# Recognizing a DUF4177 protein with a nanobody

This site on the DUF4177 domain-containing protein from Oscillatoriales mixes aromatic and aliphatic side chains with charges of both signs. A binder has to cover the nonpolar surface while finding partners for the polar groups it takes out of water.

Target sequence, possibly one domain of the protein: MQKWEYLLAEASPYPFGDKLITIYINGKEWRQWKDKTLYELVNYLGNEGWELVAFSHNSKSDNNYLIFKRPKMTI

Starting nanobody: QVQLVESGGGLVQAGGSLRLSCAASGFTSKIISMHWYRQAPGKEREWVAAIIGSDDSTHYADSVKGRFTISRDNAKNTVYLQMNSLKPEDTAVYYCNVKTRDEGGEFEKYWGQGTQVTVSS

Structure prediction before any mutation:
């Protein structure tokens, strides 16, 4: 039976431009990704084997929520 | 209860200076960033400046770079906007805005009621 692992990314942008103020991955802040773009983050995770399966933008908070999955490997 | 209170607005001649303050209280969530916005009559609200909670880095709209300085008091959750070399085009209501993240991962934005800045020629 194929099992999946999941990753939640929370990406908060600056008011203008495409750079990010902060990123949280599974509830932990990834400070090294401050001032990088959402595009860079998504492609980095894609190269690590993660498939983006959901994207939600909250216009009130101006924040992005992304859910990724990848196969959970077993021997 | 979350409250944001702006002060320091007023009438000033072109070339003059004003210092705005925004006192933030009642926050139990982590402050991600603090901002100033402005809205001139008949125009959309525009972003002016930001200070980032994690590292105190500062960012400015091109229209105010070199003239405005955002800062904060580390002890009080108070943000300031020092406005120098004021122009009639800076006339607007200035709003304080704070972005937070709670323990559950929800982001929120809070707005003050605004303070009027009027720059006469």
């Amino acid at each position: 039976m194929q099992k999946w692992e999941y990753l939640l990314a929370e990406a908060s942008p600056y008011p203008f431009g495409d750079k990010l103020i902060t990123i949280y991955i599974n509830g932990k802040e990834w400070r090294q990704w401050k001032d990088k773009t959402l595009y860079e983050l998504v492609n980095y995770l894609g190269n690590e084997g993660w498939e983006l399966v959901a994207f939600s933008h909250n216009s009130k908070s101006d924040n992005n929520y992304l859910i990724f999955k990848r196969p959970k490997m077993t021997i | 209860q979350v409250q944001l209170v702006e002060s320091g607005g007023g009438l000033v001649q072109a070339g003059g200076s004003l210092r705005l303050s925004c006192a933030a209280s009642g926050f139990t969530s982590k402050i991600i960033s603090m901002h100033w916005y402005r809205q001139a009559p008949g125009k959309e609200r525009e972003w002016v400046a930001a200070i980032i909670g994690s590292d105190d880095s500062t960012h400015y709209a091109d229209s105010v770079k070199g003239r405005f300085t955002i800062s904060r008091d580390n002890a009080k959750n108070t943000v300031y906007l020092q406005m120098n070399s004021l122009k009639p085009e800076d006339t607007a209501v200035y709003y304080c805005n704070v972005k937070t993240r709670d323990e559950g991962g929800e982001f929120e934005k809070y707005w003050g009621q605004g303070t009027q800045v009027t720059v006469s020629s």

Numbering is sequential along each chain, with no antibody scheme applied. All structures and binding effects here are computed, not measured.

At the start, the binder's CDR2 lies against target Y14, I21 and K34, and its framework W47 rests on target P15 and F16. CDR3 crosses the target strands carrying E10, S12 and Y24. Each round modifies the working design, the best so far, and is judged against it.

## Round 1: D55Q and R101I

Think of D55Q with R101I as a large predicted downgrade to binding. Binder D55 forms a salt bridge with target K34, while binder R101 pairs with target E10 and lies against Y24. Neutral replacements cannot keep these charge pairs, which may explain why no reliable complex emerges. The starting design stays.

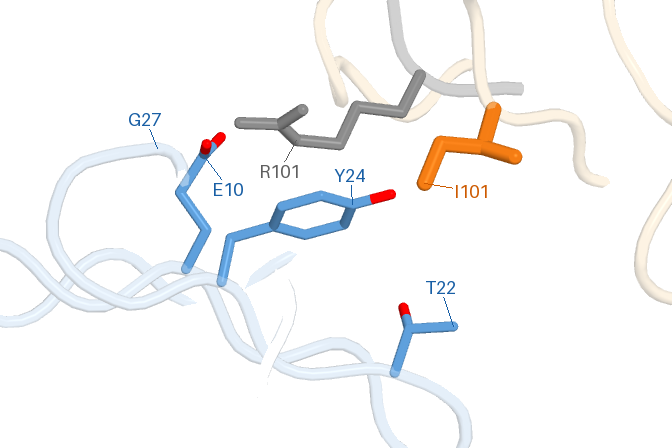
R101I is shown with the old side chain in gray, the new one in orange, and target E10, T22, Y24 and G27 in blue. Throughout, dashed lines are the polar contacts of just the one model drawn; some don't hold up in repeat predictions, and the text doesn't count them.

## Round 2: D55E and K109N

For this binder, D55E with K109N is predicted to hinder binding severely. Glutamate keeps the charge facing target K34 but adds a methylene, and asparagine shortens and neutralizes a side chain resting on target S61. The new contacts are uncertain, leaving the cause open, and both replacements are dropped.

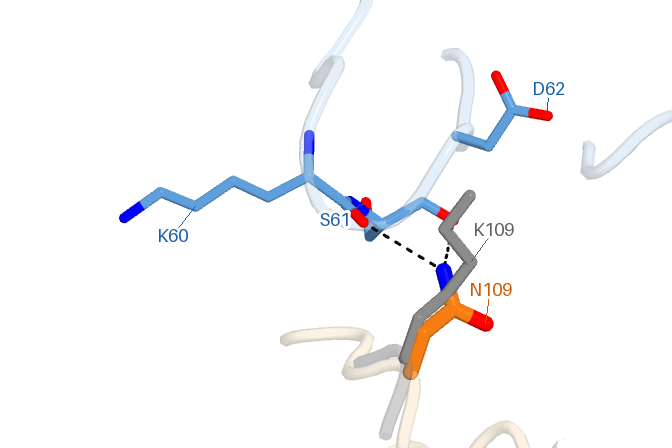
K109N is shown near target K60, S61 and D62.

## Round 3: S57R and K109R

After S57R and K109R, the binder is expected to bind far more loosely. Binder S57 hydrogen-bonds to target K34, which an arginine could repel. K109R keeps a positive charge beside target S61. Without a dependable pose, repulsion remains an inference. The working design is unchanged.

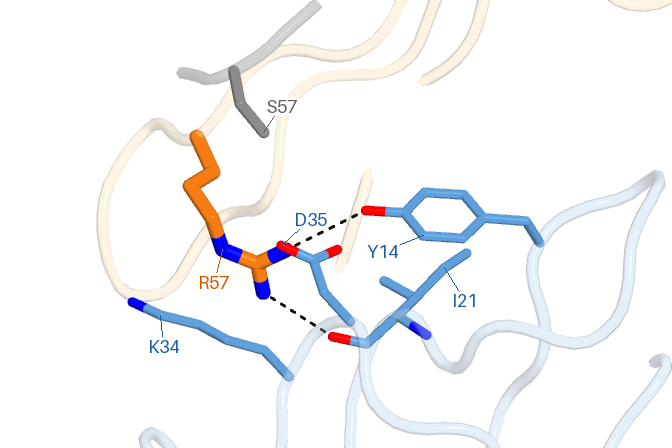
S57R is shown with target Y14, I21, K34 and D35.

## Round 4: S57N and R101Y

Applied to the working design, S57N with R101Y strongly disfavors predicted binding. Asparagine changes the reach of the group bonded to target K34. Tyrosine might still cover target Y24 but has no positive charge for E10. The variant cannot be placed reliably and is set aside.

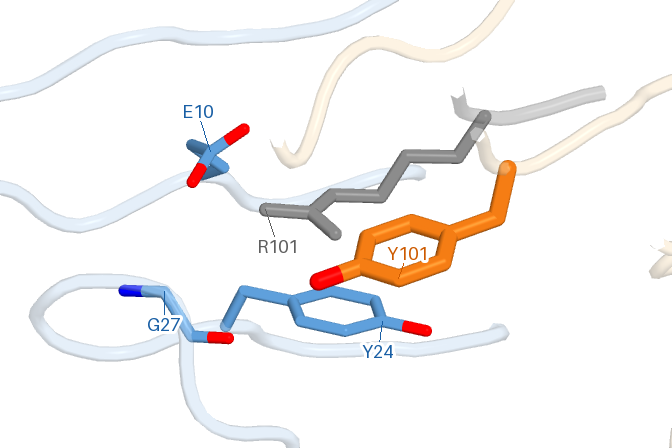
R101Y, with the variant laid onto the earlier design's pose, is shown near target E10, Y24 and G27.

## Round 5: S54F and S57N

With S54F and S57N installed, the nanobody is predicted to be a far inferior binder. Binder S54 only grazes target R31 and K34, while binder S57 hydrogen-bonds to that lysine. Larger side chains may crowd this corner, though no trustworthy pose confirms it. Both serines stay.

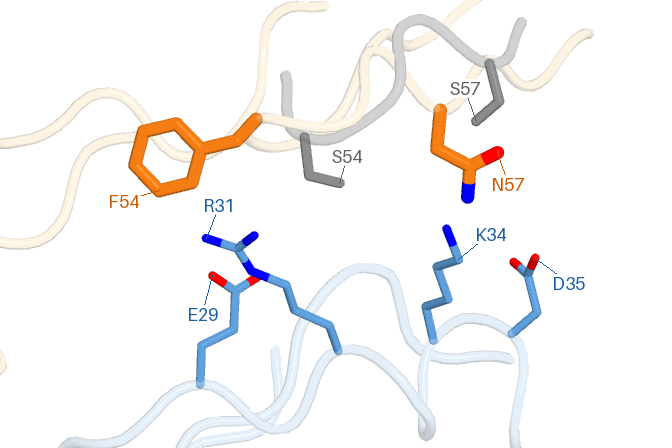
S57N and S54F are shown with target E29, R31, K34 and D35.

## Round 6: R101M and E108H

Think of R101M with E108H as a steep downgrade to computed binding. Methionine offers a flexible chain for target Y24 but cannot form the salt bridge to E10. Binder E108 merely brushes target S61, so the arginine's loss is the likelier cause. The bound geometry is unresolved, and neither replacement is kept.

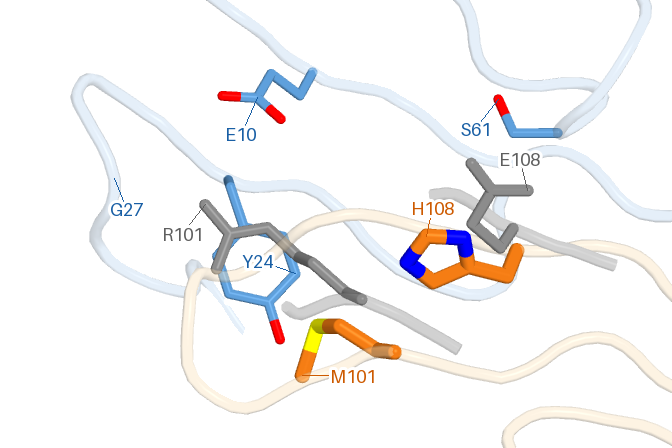
R101M and E108H are shown with target E10, Y24, G27 and S61.

## Round 7: I52W and F107Q

For this binder, I52W with F107Q greatly hinders modelled binding. Binder I52 fits against target Y14, I21 and K34, where tryptophan may be too large. Binder F107 covers target E10, S12, T22, Y24 and N63 with a flat ring that glutamine lacks. No convincing complex results, and the pair is discarded.

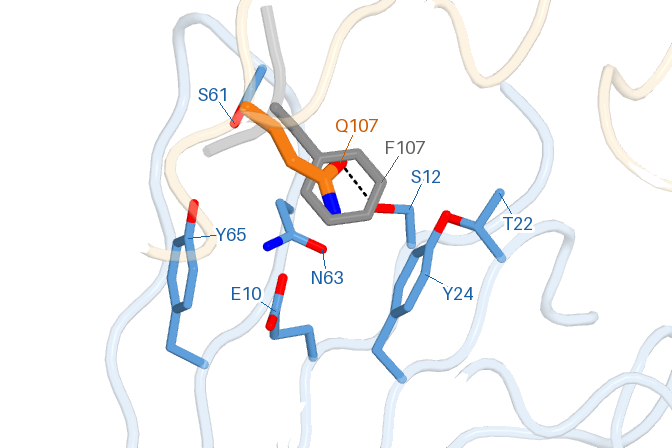
F107Q is shown among target residues including E10, S12, Y24 and N63.

## Round 8: I32T and R101K

After I32T and R101K, predicted binding is much looser. Threonine makes the contact with target T22 more polar. Lysine keeps a charge for target E10 but lacks arginine's planar guanidinium group. Either difference could matter, as the new pose is uncertain. The starting design remains the working design.

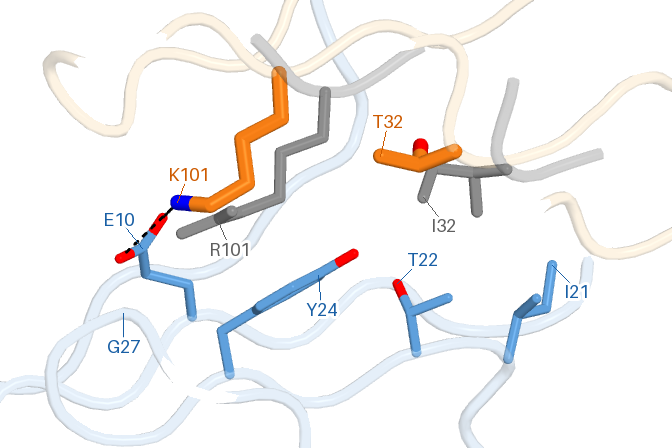
R101K and I32T are shown with target E10, I21, T22, Y24 and G27.

## Round 9: I52V and F107W

Applied to the working design, I52V with F107W favors predicted binding. The smaller valine still reaches target Y14, I21 and K34. Tryptophan keeps most of phenylalanine's packing, gives up target T22, extends to S61 and Y65, and hydrogen-bonds to E10. An indole, with its broad face and NH donor, plausibly suits this partly polar patch, although its effect is not isolated.

Nearby, binder K109 gains a salt bridge to target D62, and binder K99 trades a hydrogen bond to the target's D62 backbone for one to N63. Both replacements enter the working design.

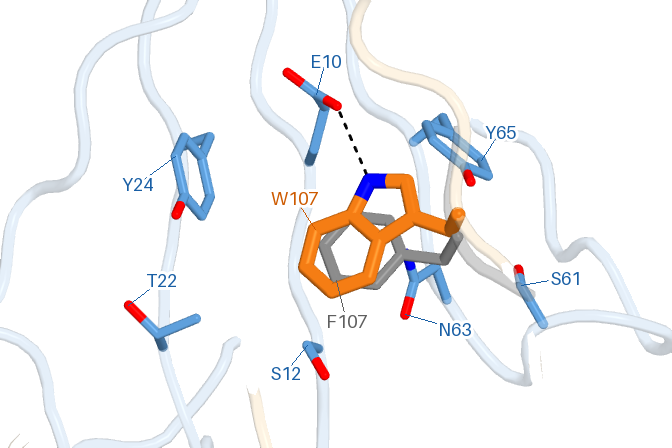
F107W is shown with target E10, S12, T22, Y24, S61, N63 and Y65.

## Round 10: S54V and D55E

With S54V and D55E installed, the nanobody is expected to be an inferior binder. Valine touches target R31 more lightly than serine does, while glutamate preserves the salt bridge to K34. Binder H35, V52 and K109 lose their packing against target P15, K34 and S61, respectively. Keeping the charge pair apparently does not ensure the surrounding fit, and the variant is dropped.

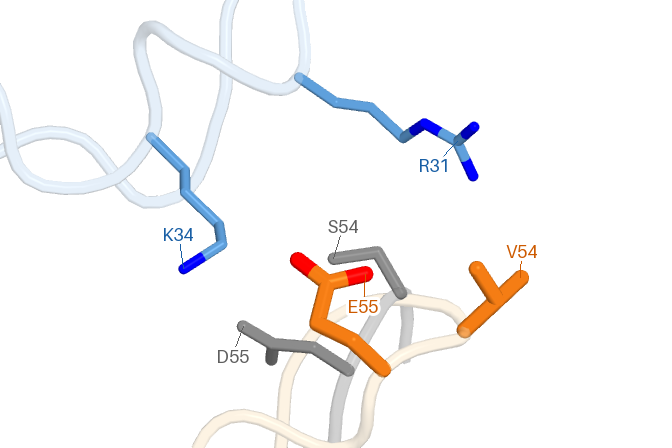
D55E and S54V are shown beside target R31 and K34.

## Round 11: I32L and K109R

Think of I32L with K109R as a major predicted downgrade. Leucine adds target T22 to an existing contact with Y24. Arginine lies against target S61 and D62 without lysine's salt bridge. Binder K99 takes over that bridge but loses hydrogen bonds to target S61 and N63, and binder V52 leaves target Y14. These mixed changes do not readily explain so large a loss. The pair is not kept.

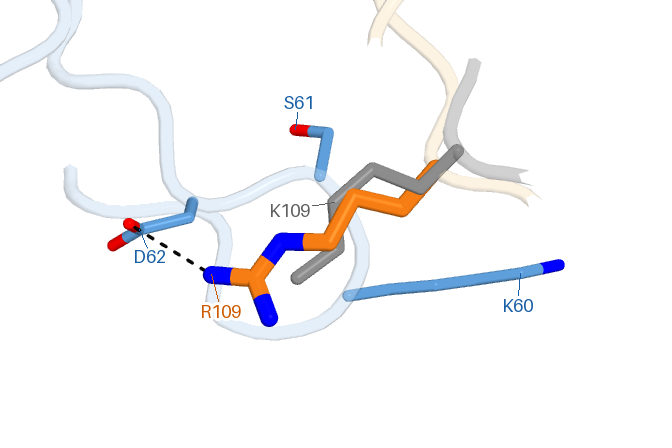
K109R is shown near target K60, S61 and D62.

## Round 12: S54K and R101G

For this binder, S54K with R101G is computed to hinder binding sharply. Lysine brings a positive charge to where serine rests on target R31, and glycine removes the side chain serving target E10 and Y24. Repulsion and lost attraction may both contribute, but no reliable pose is available. The working design stands.

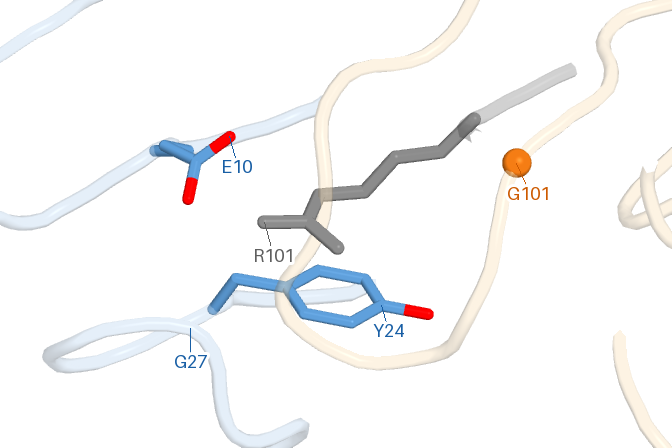
R101G, with the variant superimposed on the earlier design's pose, is shown near target E10, Y24 and G27.

## Round 13: E106I and K109R

After E106I and K109R, the binder is predicted to bind tighter. Binder E106 has no steady partner, and isoleucine only skims target Y65. Arginine again lies against target S61 and D62, while binder K99 forms the salt bridge to that aspartate and shifts hydrogen bonds from target S61 and N63 to the backbone of P13 and D62.

Much the same rearrangement accompanies the loss in round 11, so the partner replacement seems to matter, for reasons the contacts leave unclear. Both replacements are carried forward.

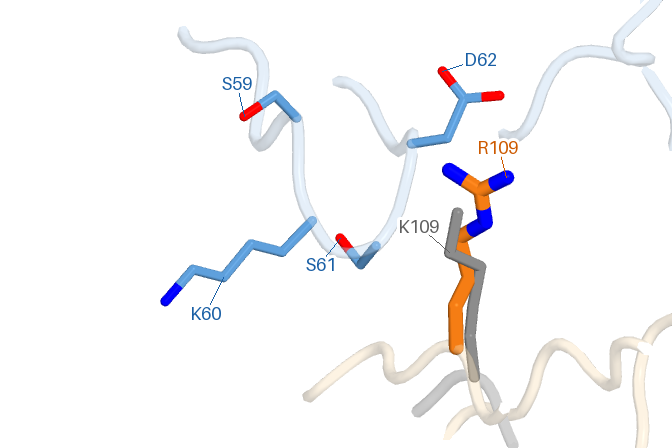
K109R is shown with target S59, K60, S61 and D62.

## Round 14: G53A and S57D

Applied to the working design, G53A with S57D favors computed binding. Aspartate turns serine's hydrogen bond to target K34 into a salt bridge with added packing, joining binder D55 at that lysine. The attraction may outweigh the like charge of nearby target D35. Binder position 53 makes no steady contact before or after, though alanine could stiffen the loop. Both join the working design.

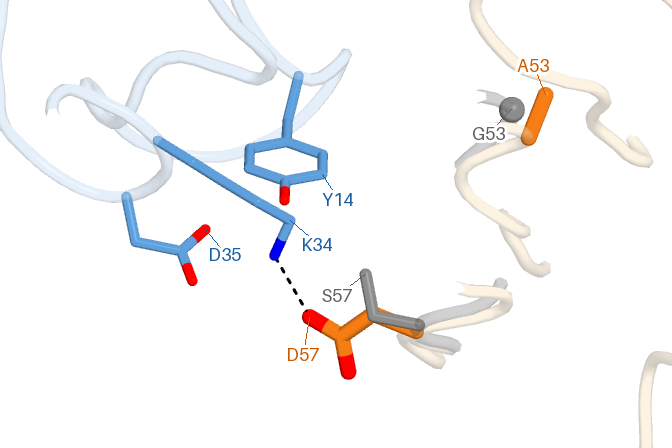
S57D and G53A are shown with target Y14, K34 and D35.

## Round 15: K99S and G105W

With K99S and G105W installed, the nanobody is modelled as a much poorer binder. Binder K99 hydrogen-bonds to target S12 and the backbone of P13 and D62, and pairs with D62's charge; serine keeps none of this. Tryptophan retains the backbone hydrogen bond to target Y65 and adds packing on L8 and E10, apparently without making up the loss. Binder K30 also loses its salt bridge to target E29, and binder H35 leaves target P15. Neither replacement is adopted.

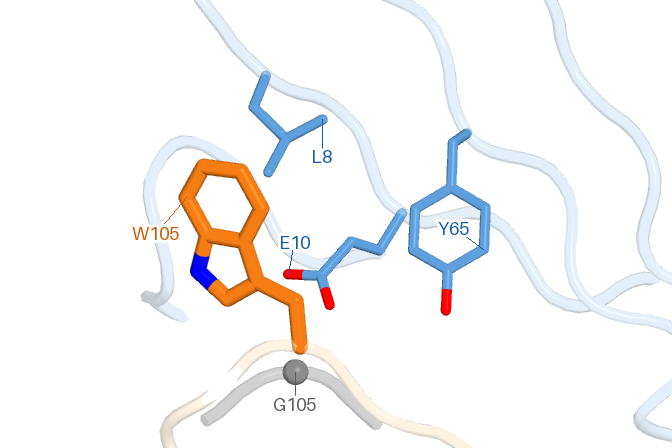
G105W is shown with target L8, E10 and Y65.

## Round 16: H35T and D55N

Think of H35T with D55N as a downgrade to predicted binding. Threonine loses histidine's contact with target P15. Asparagine resembles aspartate in shape but lacks its charge, and the salt bridge to target K34 fades to a light touch. Binder V52 and D57 also stop packing against that lysine. Either replacement could be responsible, and both are dropped.

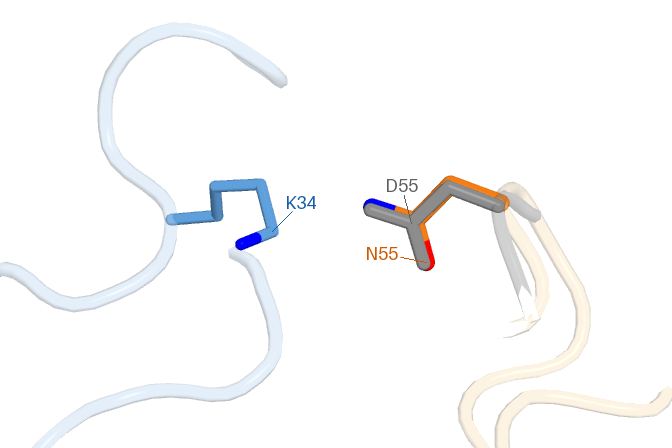
D55N is shown beside target K34.

## Round 17: D55F and G105R

For this binder, D55F with G105R is expected to hinder binding greatly. Phenylalanine abandons the salt bridge to target K34 and rests on R31. Arginine keeps the backbone bond to target Y65 and reaches L8 and E10. Binder K30 and H35 again lose target E29 and P15, suggesting that the new packing shifts the whole interface. The working design is retained.

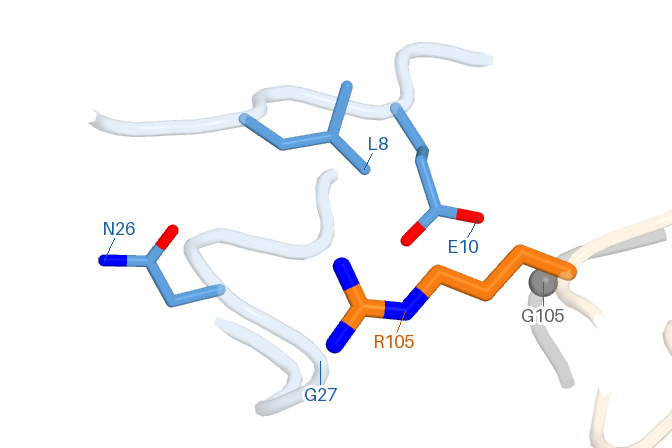
G105R is shown with target L8, E10, N26 and G27.

## Round 18: H59Y and G105S

After H59Y and G105S, modelled binding is far looser. Histidine hydrogen-bonds to target Y14 and packs against Y14 and F16; tyrosine loses the bond and exchanges F16 for I21. Serine keeps the backbone bond to target Y65 and adds a hydrogen bond to E10. Binder K30 and H35 nevertheless lose target E29 and P15, so even these modest enlargements may disturb the fit. Neither is kept.

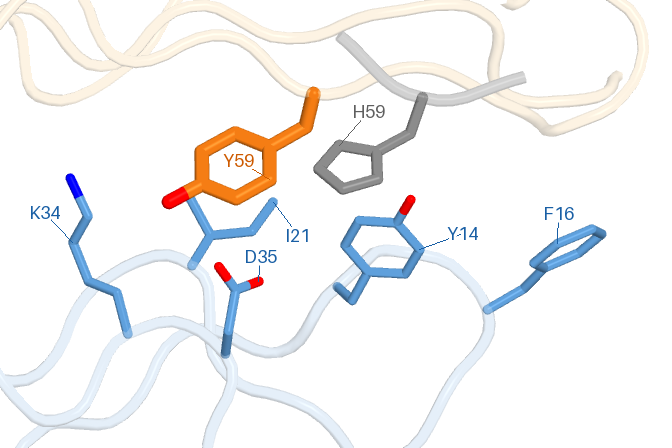
H59Y is shown with target Y14, F16, I21, K34 and D35.

## Round 19: D55Y and H59Y

Applied to the working design, D55Y with H59Y strongly disfavors predicted binding. Binder Y55 rests on target R31 in place of the salt bridge to K34. Binder Y59 touches target Y14, I21 and D35 and bonds to the I21 backbone, giving up the Y14 hydrogen bond and F16 packing. Binder K30 and H35 lose the same partners as before, again suggesting a shifted fit. The pair is discarded.

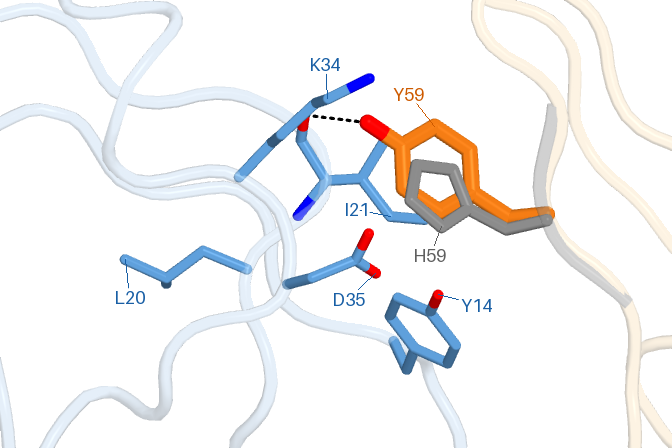
H59Y, with the old binder laid onto the new pose, is shown near target Y14, L20, I21, K34 and D35.

## What this target asks of a binder

The best design is the one from round 14, carrying I52V, G53A, S57D, E106I, F107W and K109R. It is predicted to bind far better than the start, and its interface is modelled with confidence.

Final sequence: QVQLVESGGGLVQAGGSLRLSCAASGFTSKIISMHWYRQAPGKEREWVAAIVASDDDTHYADSVKGRFTISRDNAKNTVYLQMNSLKPEDTAVYYCNVKTRDEGGIWERYWGQGTQVTVSS

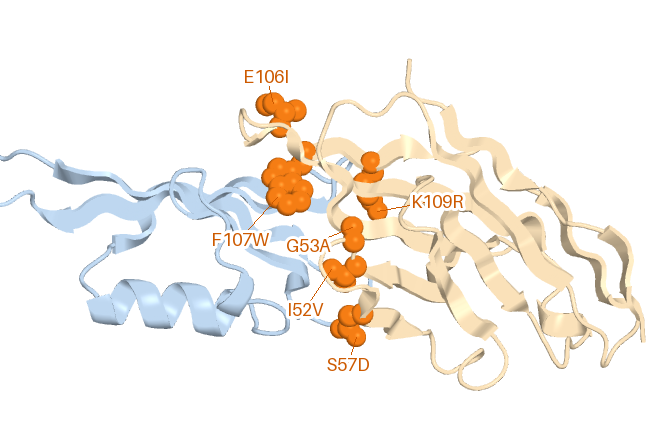
The whole final complex shows the target in pale blue, the binder in pale orange, and side chains that differ from the start as orange spheres.

Because replacements come in pairs, preferences at single positions are inferences. The predictions favor charges matched locally: binder aspartates at 55 and 57 for target K34, arginine at 101 for target E10, and lysine at 99 for target D62 and its polar neighbors.

For packing, they favor tryptophan at binder 107, covering the strands and bonding to target E10, and a compact aliphatic residue at binder 52. Binder H35, Y37, W47 and H59 set rings against the target loop from Y14 to F16. Binder R109 bonds to the backbone of target S59 and K60, though its value depends on context.

The predictions argue against replacing binder D55, K99 or R101, putting tyrosine at 59, or enlarging S54 or G105. Above all, they favor new contacts that leave the existing charge pairs and the hold on target P15 intact.